The target was a SnoaL-like domain-containing protein from Thioalkalivibrio. Its site comprised an exposed, largely nonpolar loop, a neighbouring helix and the face of several β-strands.

Target sequence: MNQDNHAREIALQWIDAVERTARALDHPAHMDLVSKRVRVLGIPGFEAIGYDDWFRQCEHEFKDGVLKDVSYTGLRMRAATDRQIMFQTVERVEANDGTVIRRGLEVVLDKEPDGQWRVLQQRIMPDHEAMHYGLLDAGSSS

The binder was a nanobody (VHH) with this starting sequence: EVQLVESGGGVVQPGGSLRLSCVASRIPASLLIMAWYRQTPGNQRDWLATIIFYEPEKYADSVKGRFTVSRDNAKNTVYLQMNSLRPEDTALYYCRDFWNGYWGQGTLVTVSS

Here is the predicted structure of the unmutated complex.
Amino acid sequence: MNQDNHAREIALQWIDAVERTARALDHPAHMDLVSKRVRVLGIPGFEAIGYDDWFRQCEHEFKDGVLKDVSYTGLRMRAATDRQIMFQTVERVEANDGTVIRRGLEVVLDKEPDGQWRVLQQRIMPDHEAMHYGLLDAGSSS
Amino acid sequence: EVQLVESGGGVVQPGGSLRLSCVASRIPASLLIMAWYRQTPGNQRDWLATIIFYEPEKYADSVKGRFTVSRDNAKNTVYLQMNSLRPEDTALYYCRDFWNGYWGQGTLVTVSS
């Protein structure tokens, strides 16, 4: 379907922008990819955390340069409308000491009134769920 | 794997106290979304407590009122203060940098008379 191809293209563009801004340590550009109404799910004890927590975490990581690389693979489109796109992916984070962590994410992008697609929801998947979907291999987590 | 190191485990009598430490060598503890877990043989890791930036810490019902998570920015350390310990608290205790996904190696707590 043309809509499925279009949605996948948008997801890939958002992913590319996330990778570029993180590699450049460009915190303002990175946060422009995140909705002010974002909900981050999967953090135990919290139904969700929001934009301010994302902002503070990334501000520190970018300022201190603790990340060597962030990349995304395994893109799987799950749902799409004209205004929202849901997909799954594997986030790979490499720290400057060579430590590599992979985890499954479920992402909802929202088309905001300015025409930009921003993450509205990000769910950090438990490893067993990500392995069930074939996003992670056994032993991929820490 | 040098990102997080737990310590402070040991053997303690029921009703006793221990303070566990988690040193975050790469990221200052004041800037981390951190959680504590414990694990008994043959079981999944159980969530205990989460500390974040802008909201009160959260606790599992099984430890609420007995355990307190905190951080000391000067020592780059997150703590789990465990009071009124019970034999069922015997487990391997882990800290986790939840935002980045790193786990520590674990520290063993044994509550036994």

Residues are numbered sequentially along each chain, not by an antibody scheme. All structures and effects on binding were computed, not measured, and reflect how a structure prediction model judged the interface. Each mutant was made from, and compared with, the working design, meaning the best design up to that point.

The change Tyr102→Val in CDR3 was predicted to be strongly deleterious. The tyrosine had rested against Thr99 and Ile101 on a target strand, which a short valine may have been unable to cover. The mutant could not be placed reliably on the target and was dropped.

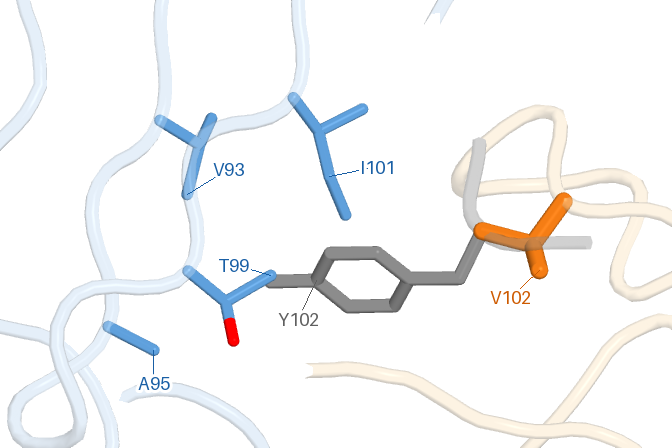
Tyr102→Val, with the old side chain in gray, the new one in orange and target Val93, Ala95, Thr99 and Ile101 in blue. These views use one predicted model apiece and draw its polar contacts as dashes; the text goes by what most predictions agree on, which may be fewer bonds.

Together, Ile27→Tyr in CDR1 and Phe53→Tyr in CDR2 were predicted to be neutral. Binder residue 27 touched target Val66 before and after. Tyr53 stayed against target Arg56, adding a hydrogen bond to it and a backbone hydrogen bond to target Asp53. The extra bonds brought no evident net gain, and neither change was kept.

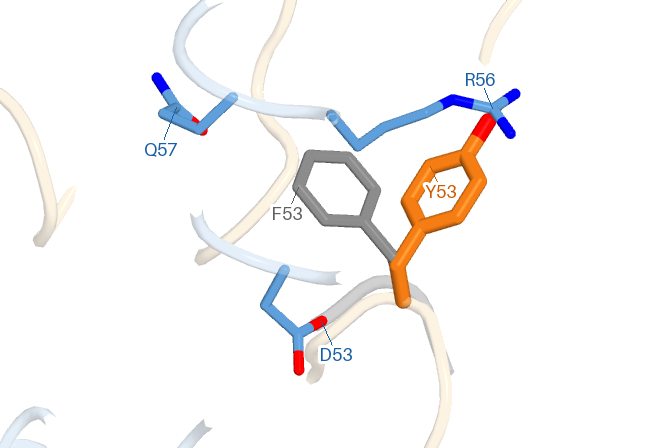
Phe53→Tyr beside target Asp53, Arg56 and Gln57.

A mutant carrying Ile52→Leu in CDR2 and Trp99→Glu in CDR3 greatly underperformed in silico. Ile52 had contacted target Phe46, while Trp99 had lain against target Val40, Trp54 and Gln57. No dependable pose emerged. A carboxylate probably suited the tryptophan's partly nonpolar surroundings poorly, although the two changes could not be separated.

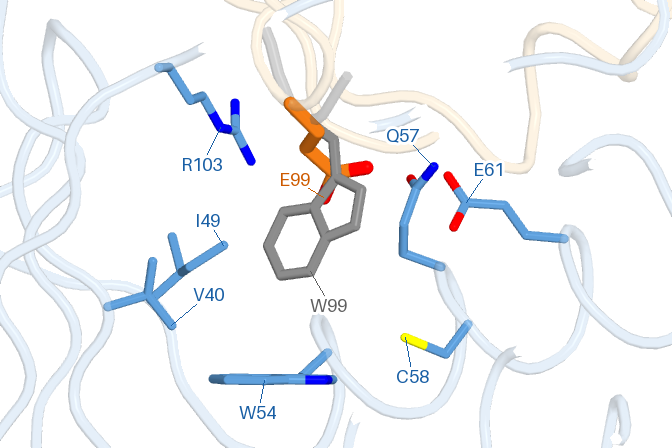
Trp99→Glu, laid onto the earlier design's pose, with target Val40, Trp54, Gln57, Glu61 and Arg103.

Combining Lys58→Leu in CDR2 with Tyr102→Leu was predicted to be very harmful. Lys58 had run along Gly45 and Phe46 of the target loop, so the changes affected both the loop and strand sides of the interface. The mutant's placement was uncertain, and either leucine could have been responsible.

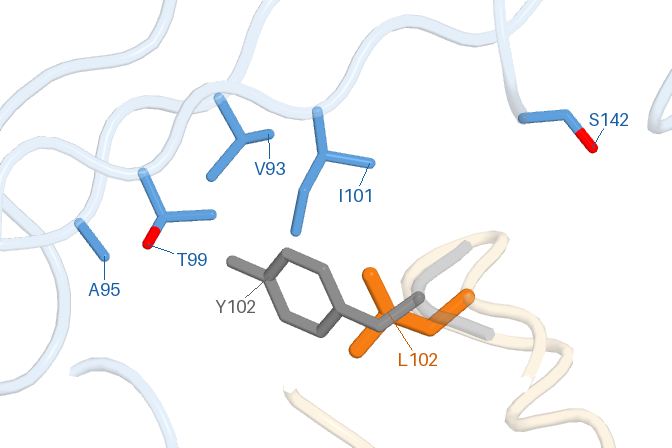
Tyr102→Leu near target Val93, Ala95, Thr99 and Ile101.

With Trp99→Asn alone, the nanobody was predicted to bind more weakly. Its contacts could not be assigned reliably, but a small amide presumably could not replace the broad indole surface against target Val40, Trp54 and Gln57.

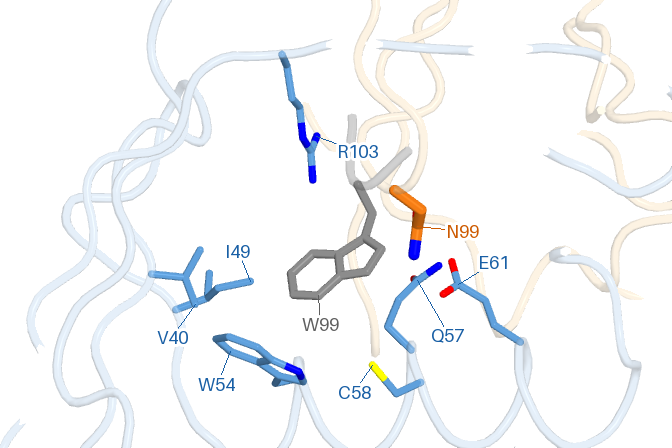
Trp99→Asn, superposed on the earlier design's pose, with target Val40, Ile49, Trp54 and Gln57.

Thr50→Leu in CDR2 was predicted to be highly deleterious. The threonine had hydrogen-bonded to the backbone of target Pro44 and touched target Phe46. Leucine is bulkier and has no hydroxyl, which may explain why no convincing complex was obtained.

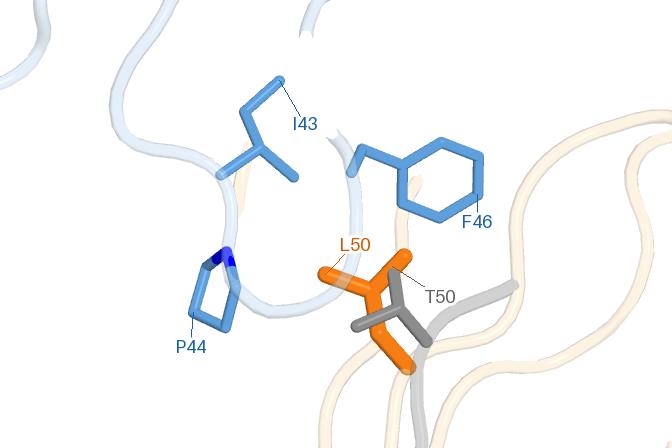
Thr50→Leu facing target Ile43, Pro44 and Phe46.

The Trp99→Arg mutant underperformed in silico. Arginine kept the backbone hydrogen bond to target Arg103 and formed salt bridges with target Glu61 and Glu91. However, it gave up the tryptophan's packing and brought a positive charge close to that same Arg103. These costs apparently outweighed the new ion pairs.

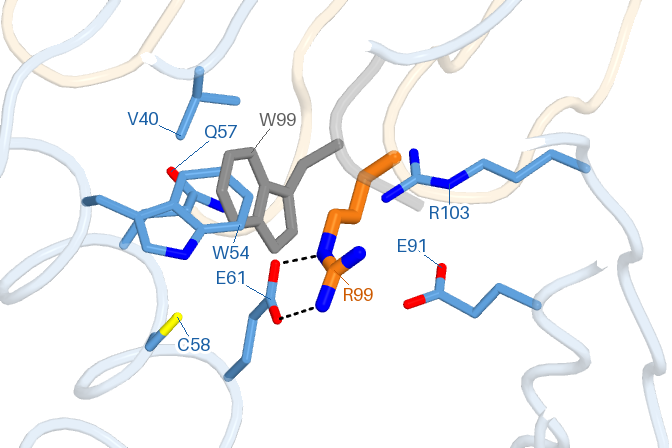
Trp99→Arg among target Trp54, Gln57, Glu61, Glu91 and Arg103.

The pair Tyr54→Leu in CDR2 and Gly101→Leu in CDR3 was predicted to be harmless. Leu54 still touched target Asp52 but lost the tyrosine's contacts with target Asp53 and Arg56. Leu101 settled against target Arg103 and Ile124, whereas glycine had only grazed the surface. Gains and losses, including some elsewhere, may have cancelled, and the starting sequence remained the working design.

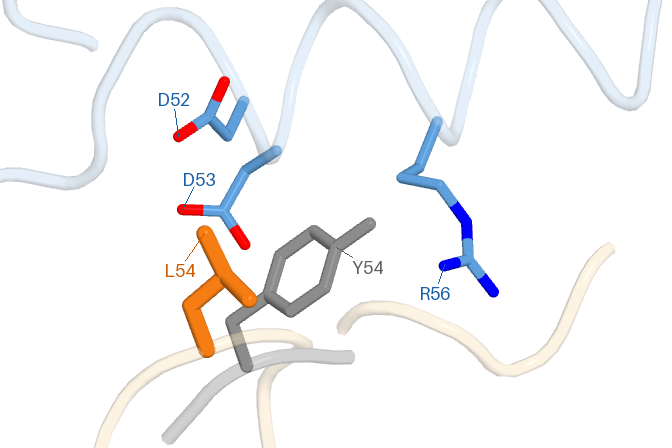
Tyr54→Leu alongside target Asp52, Asp53 and Arg56.

Thr50→Trp gave a mutant predicted to bind much more weakly, with no trustworthy pose. Like leucine, tryptophan removed the hydroxyl and added bulk, suggesting that this position next to the target loop needed a small hydrogen-bonding side chain.

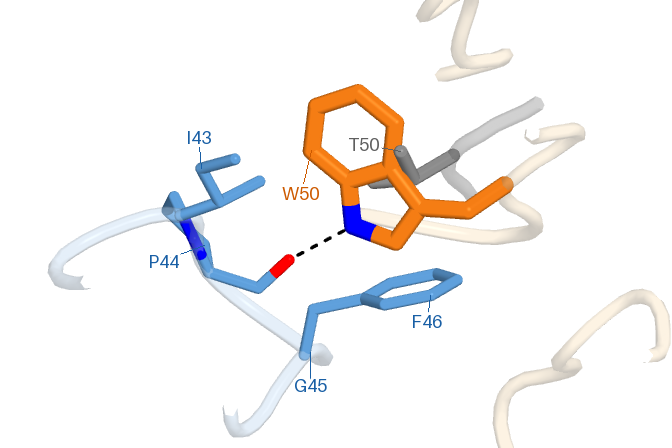
Thr50→Trp with target Ile43, Pro44, Gly45 and Phe46.

A mutant combining Phe53→Tyr and Lys58→Arg greatly outperformed the working design in silico. Tyr53 added a hydrogen bond to target Arg56. Arg58 preserved the packing against target Gly45 and Phe46 and hydrogen-bonded to the Gly45 backbone, a role well suited to a guanidinium group. Elsewhere, binder Tyr102 gained a hydrogen bond to the backbone of target Ala95, and binder Glu1 lost one to target Thr99. Phe53→Tyr had earlier been part of a neutral pair, which hinted at a role for Arg58, but neither change was tested alone. Both were carried forward.

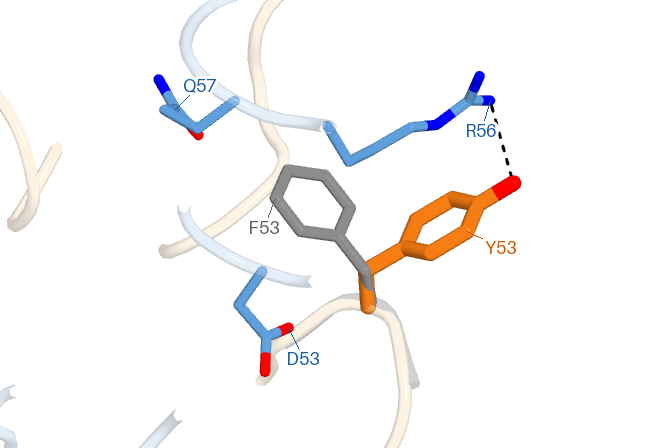
Phe53→Tyr with target Asp53, Arg56 and Gln57.

On this background, Tyr54→Ser with Trp99→Phe was predicted to be strongly deleterious. Ser54 exchanged packing against target Asp52 and Asp53 for a hydrogen bond to the latter. Phe99 met target Trp54, Arg103 and Ile124, but lost Val40, Gln57 and the backbone bond to Arg103. Binder Asn100 and Tyr102 also lost hydrogen bonds. The smaller ring may have seated CDR3 differently, though the serine could also have contributed.

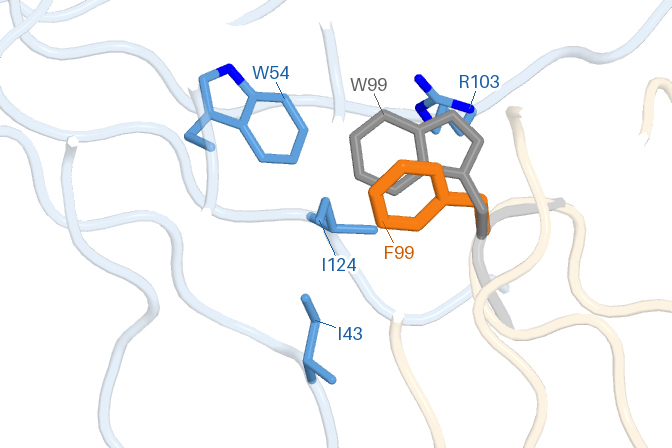
Trp99→Phe, with the old binder laid onto the new pose, near target Ile43, Trp54, Arg103 and Ile124.

Arg58→Phe together with Trp99→Asn underperformed by a wide margin in silico, leaving the binding mode unresolved. A phenylalanine side chain cannot hydrogen-bond to the backbone of target Gly45, and this plausibly compounded the loss of the tryptophan.

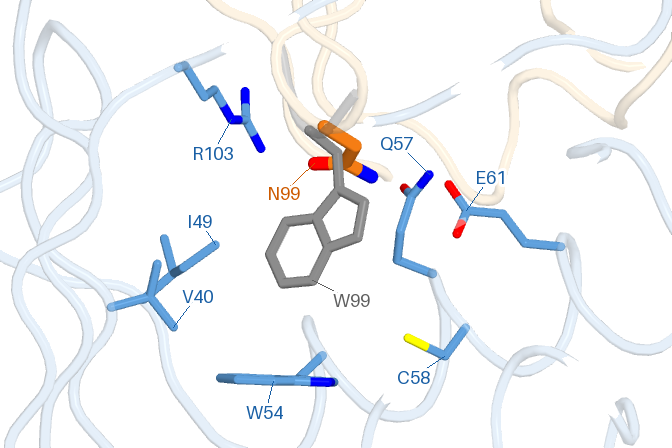
Trp99→Asn, placed on the earlier design's pose, with target Val40, Trp54, Gln57 and Arg103.

Asn100→Arg in CDR3 was predicted to be beneficial. Asparagine had hydrogen-bonded to target Glu61 and touched target Leu67. Arginine lay against target Glu61 and Val93 and formed salt bridges with both Glu61 and Glu91. An arginine at binder position 99 had reached the same acidic pair, but here Trp99 stayed in place, which probably made the difference. CDR1 also gained contacts with target Gln57 and His60, while some others lapsed, including the bond from binder Tyr102 to target Ala95. This mutant became the working design.

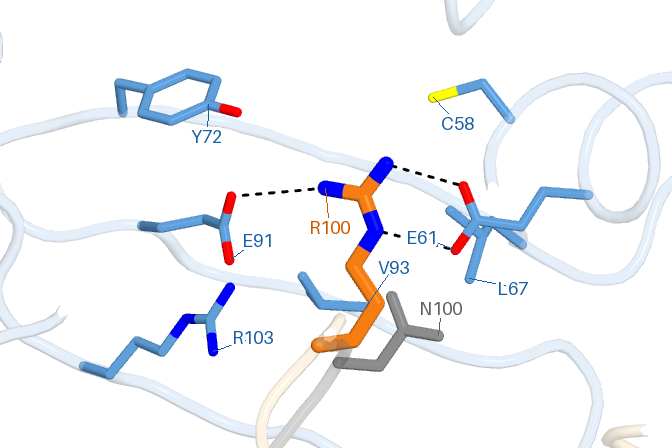
Asn100→Arg among target Glu61, Leu67, Glu91, Val93 and Arg103.

With Arg100→Lys, the nanobody was predicted to bind far more weakly. Lysine retained the salt bridge to target Glu61 and the contact with target Val93, but not the bridge to Glu91, and CDR1 lost its backbone hydrogen bonds to target Gln57 and His60. Positive charge alone thus seemed insufficient, perhaps because only the broad guanidinium could span both carboxylates.

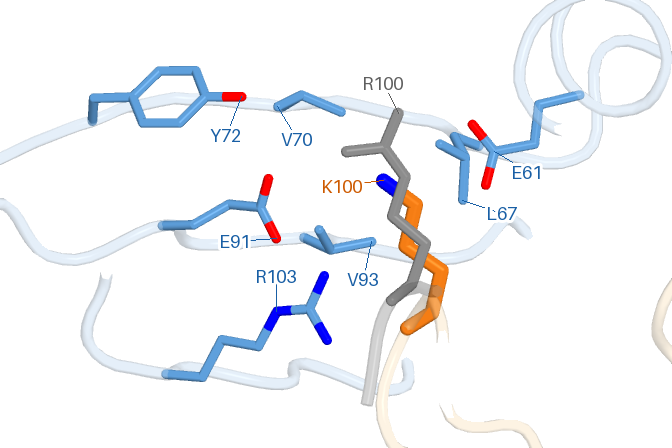
Arg100→Lys with target Glu61, Tyr72, Glu91 and Val93.

Pro56→Asn in CDR2 was predicted to be very harmful. Proline had only brushed target Phe46, whereas asparagine packed against it and hydrogen-bonded to target Asp53. The nanobody shifted, however. Binder Tyr53 and Tyr54 gained contacts on the target helix, while binder Arg26 and Pro28 lost target His60 and binder Gln3 lost target Asp97. The local contacts did not explain the outcome, and proline may have mattered by holding CDR2 in shape.

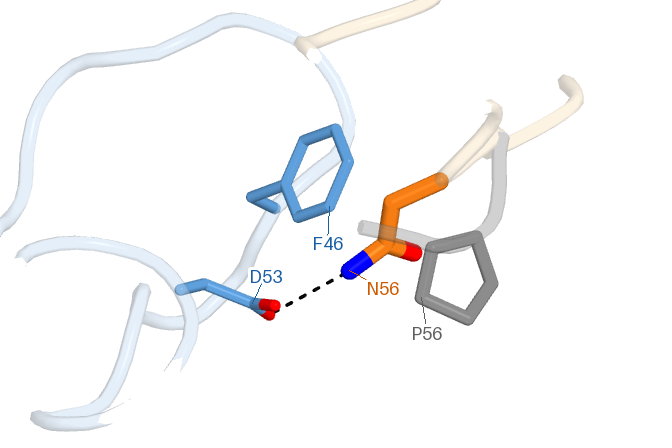
Pro56→Asn, with the old binder superposed on the new pose, beside target Phe46 and Asp53.

The best design overall carried Phe53→Tyr, Lys58→Arg and Asn100→Arg. It far outperformed the starting nanobody in silico, and its interface was predicted with confidence.

Final sequence: EVQLVESGGGVVQPGGSLRLSCVASRIPASLLIMAWYRQTPGNQRDWLATIIYYEPERYADSVKGRFTVSRDNAKNTVYLQMNSLRPEDTALYYCRDFWRGYWGQGTLVTVSS

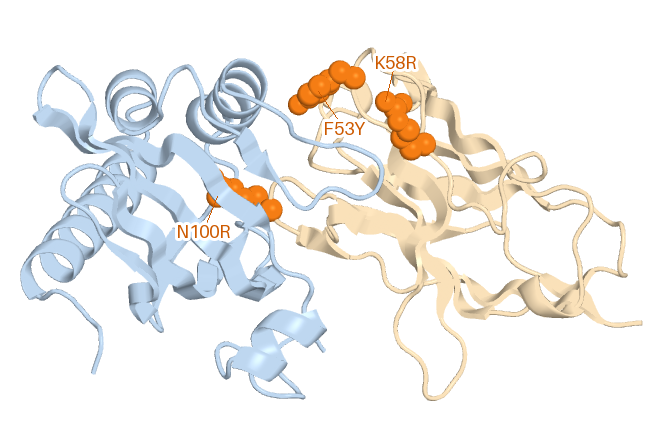
The final complex, with the target in pale blue, the binder in pale orange and the side chains that differ from the start as orange spheres.

For this target, the predictions favored a CDR3 with a large aromatic residue next to an arginine. In the final model, Trp99 lay against target Ile49, Trp54 and Gln57, and Arg100 bridged target Glu61 and Glu91. Flanking them, Phe98, which was never varied, contacted target Ile43, Pro44 and Ile124, and Tyr102 covered target Ala95, Thr99 and Ile101. In CDR2, they favored hydrogen-bond donors to the target loop's backbone, namely a small Thr50 and a long Arg58, the latter introduced with Tyr53 against the helix. Binder positions 27, 54 and 101 appeared more tolerant, but only on the evidence of paired changes. The predictions argued against bulk at binder position 50, smaller or charged replacements for Trp99, lysine at 100, aliphatic residues at 102, and giving up Pro56 for an extra polar contact.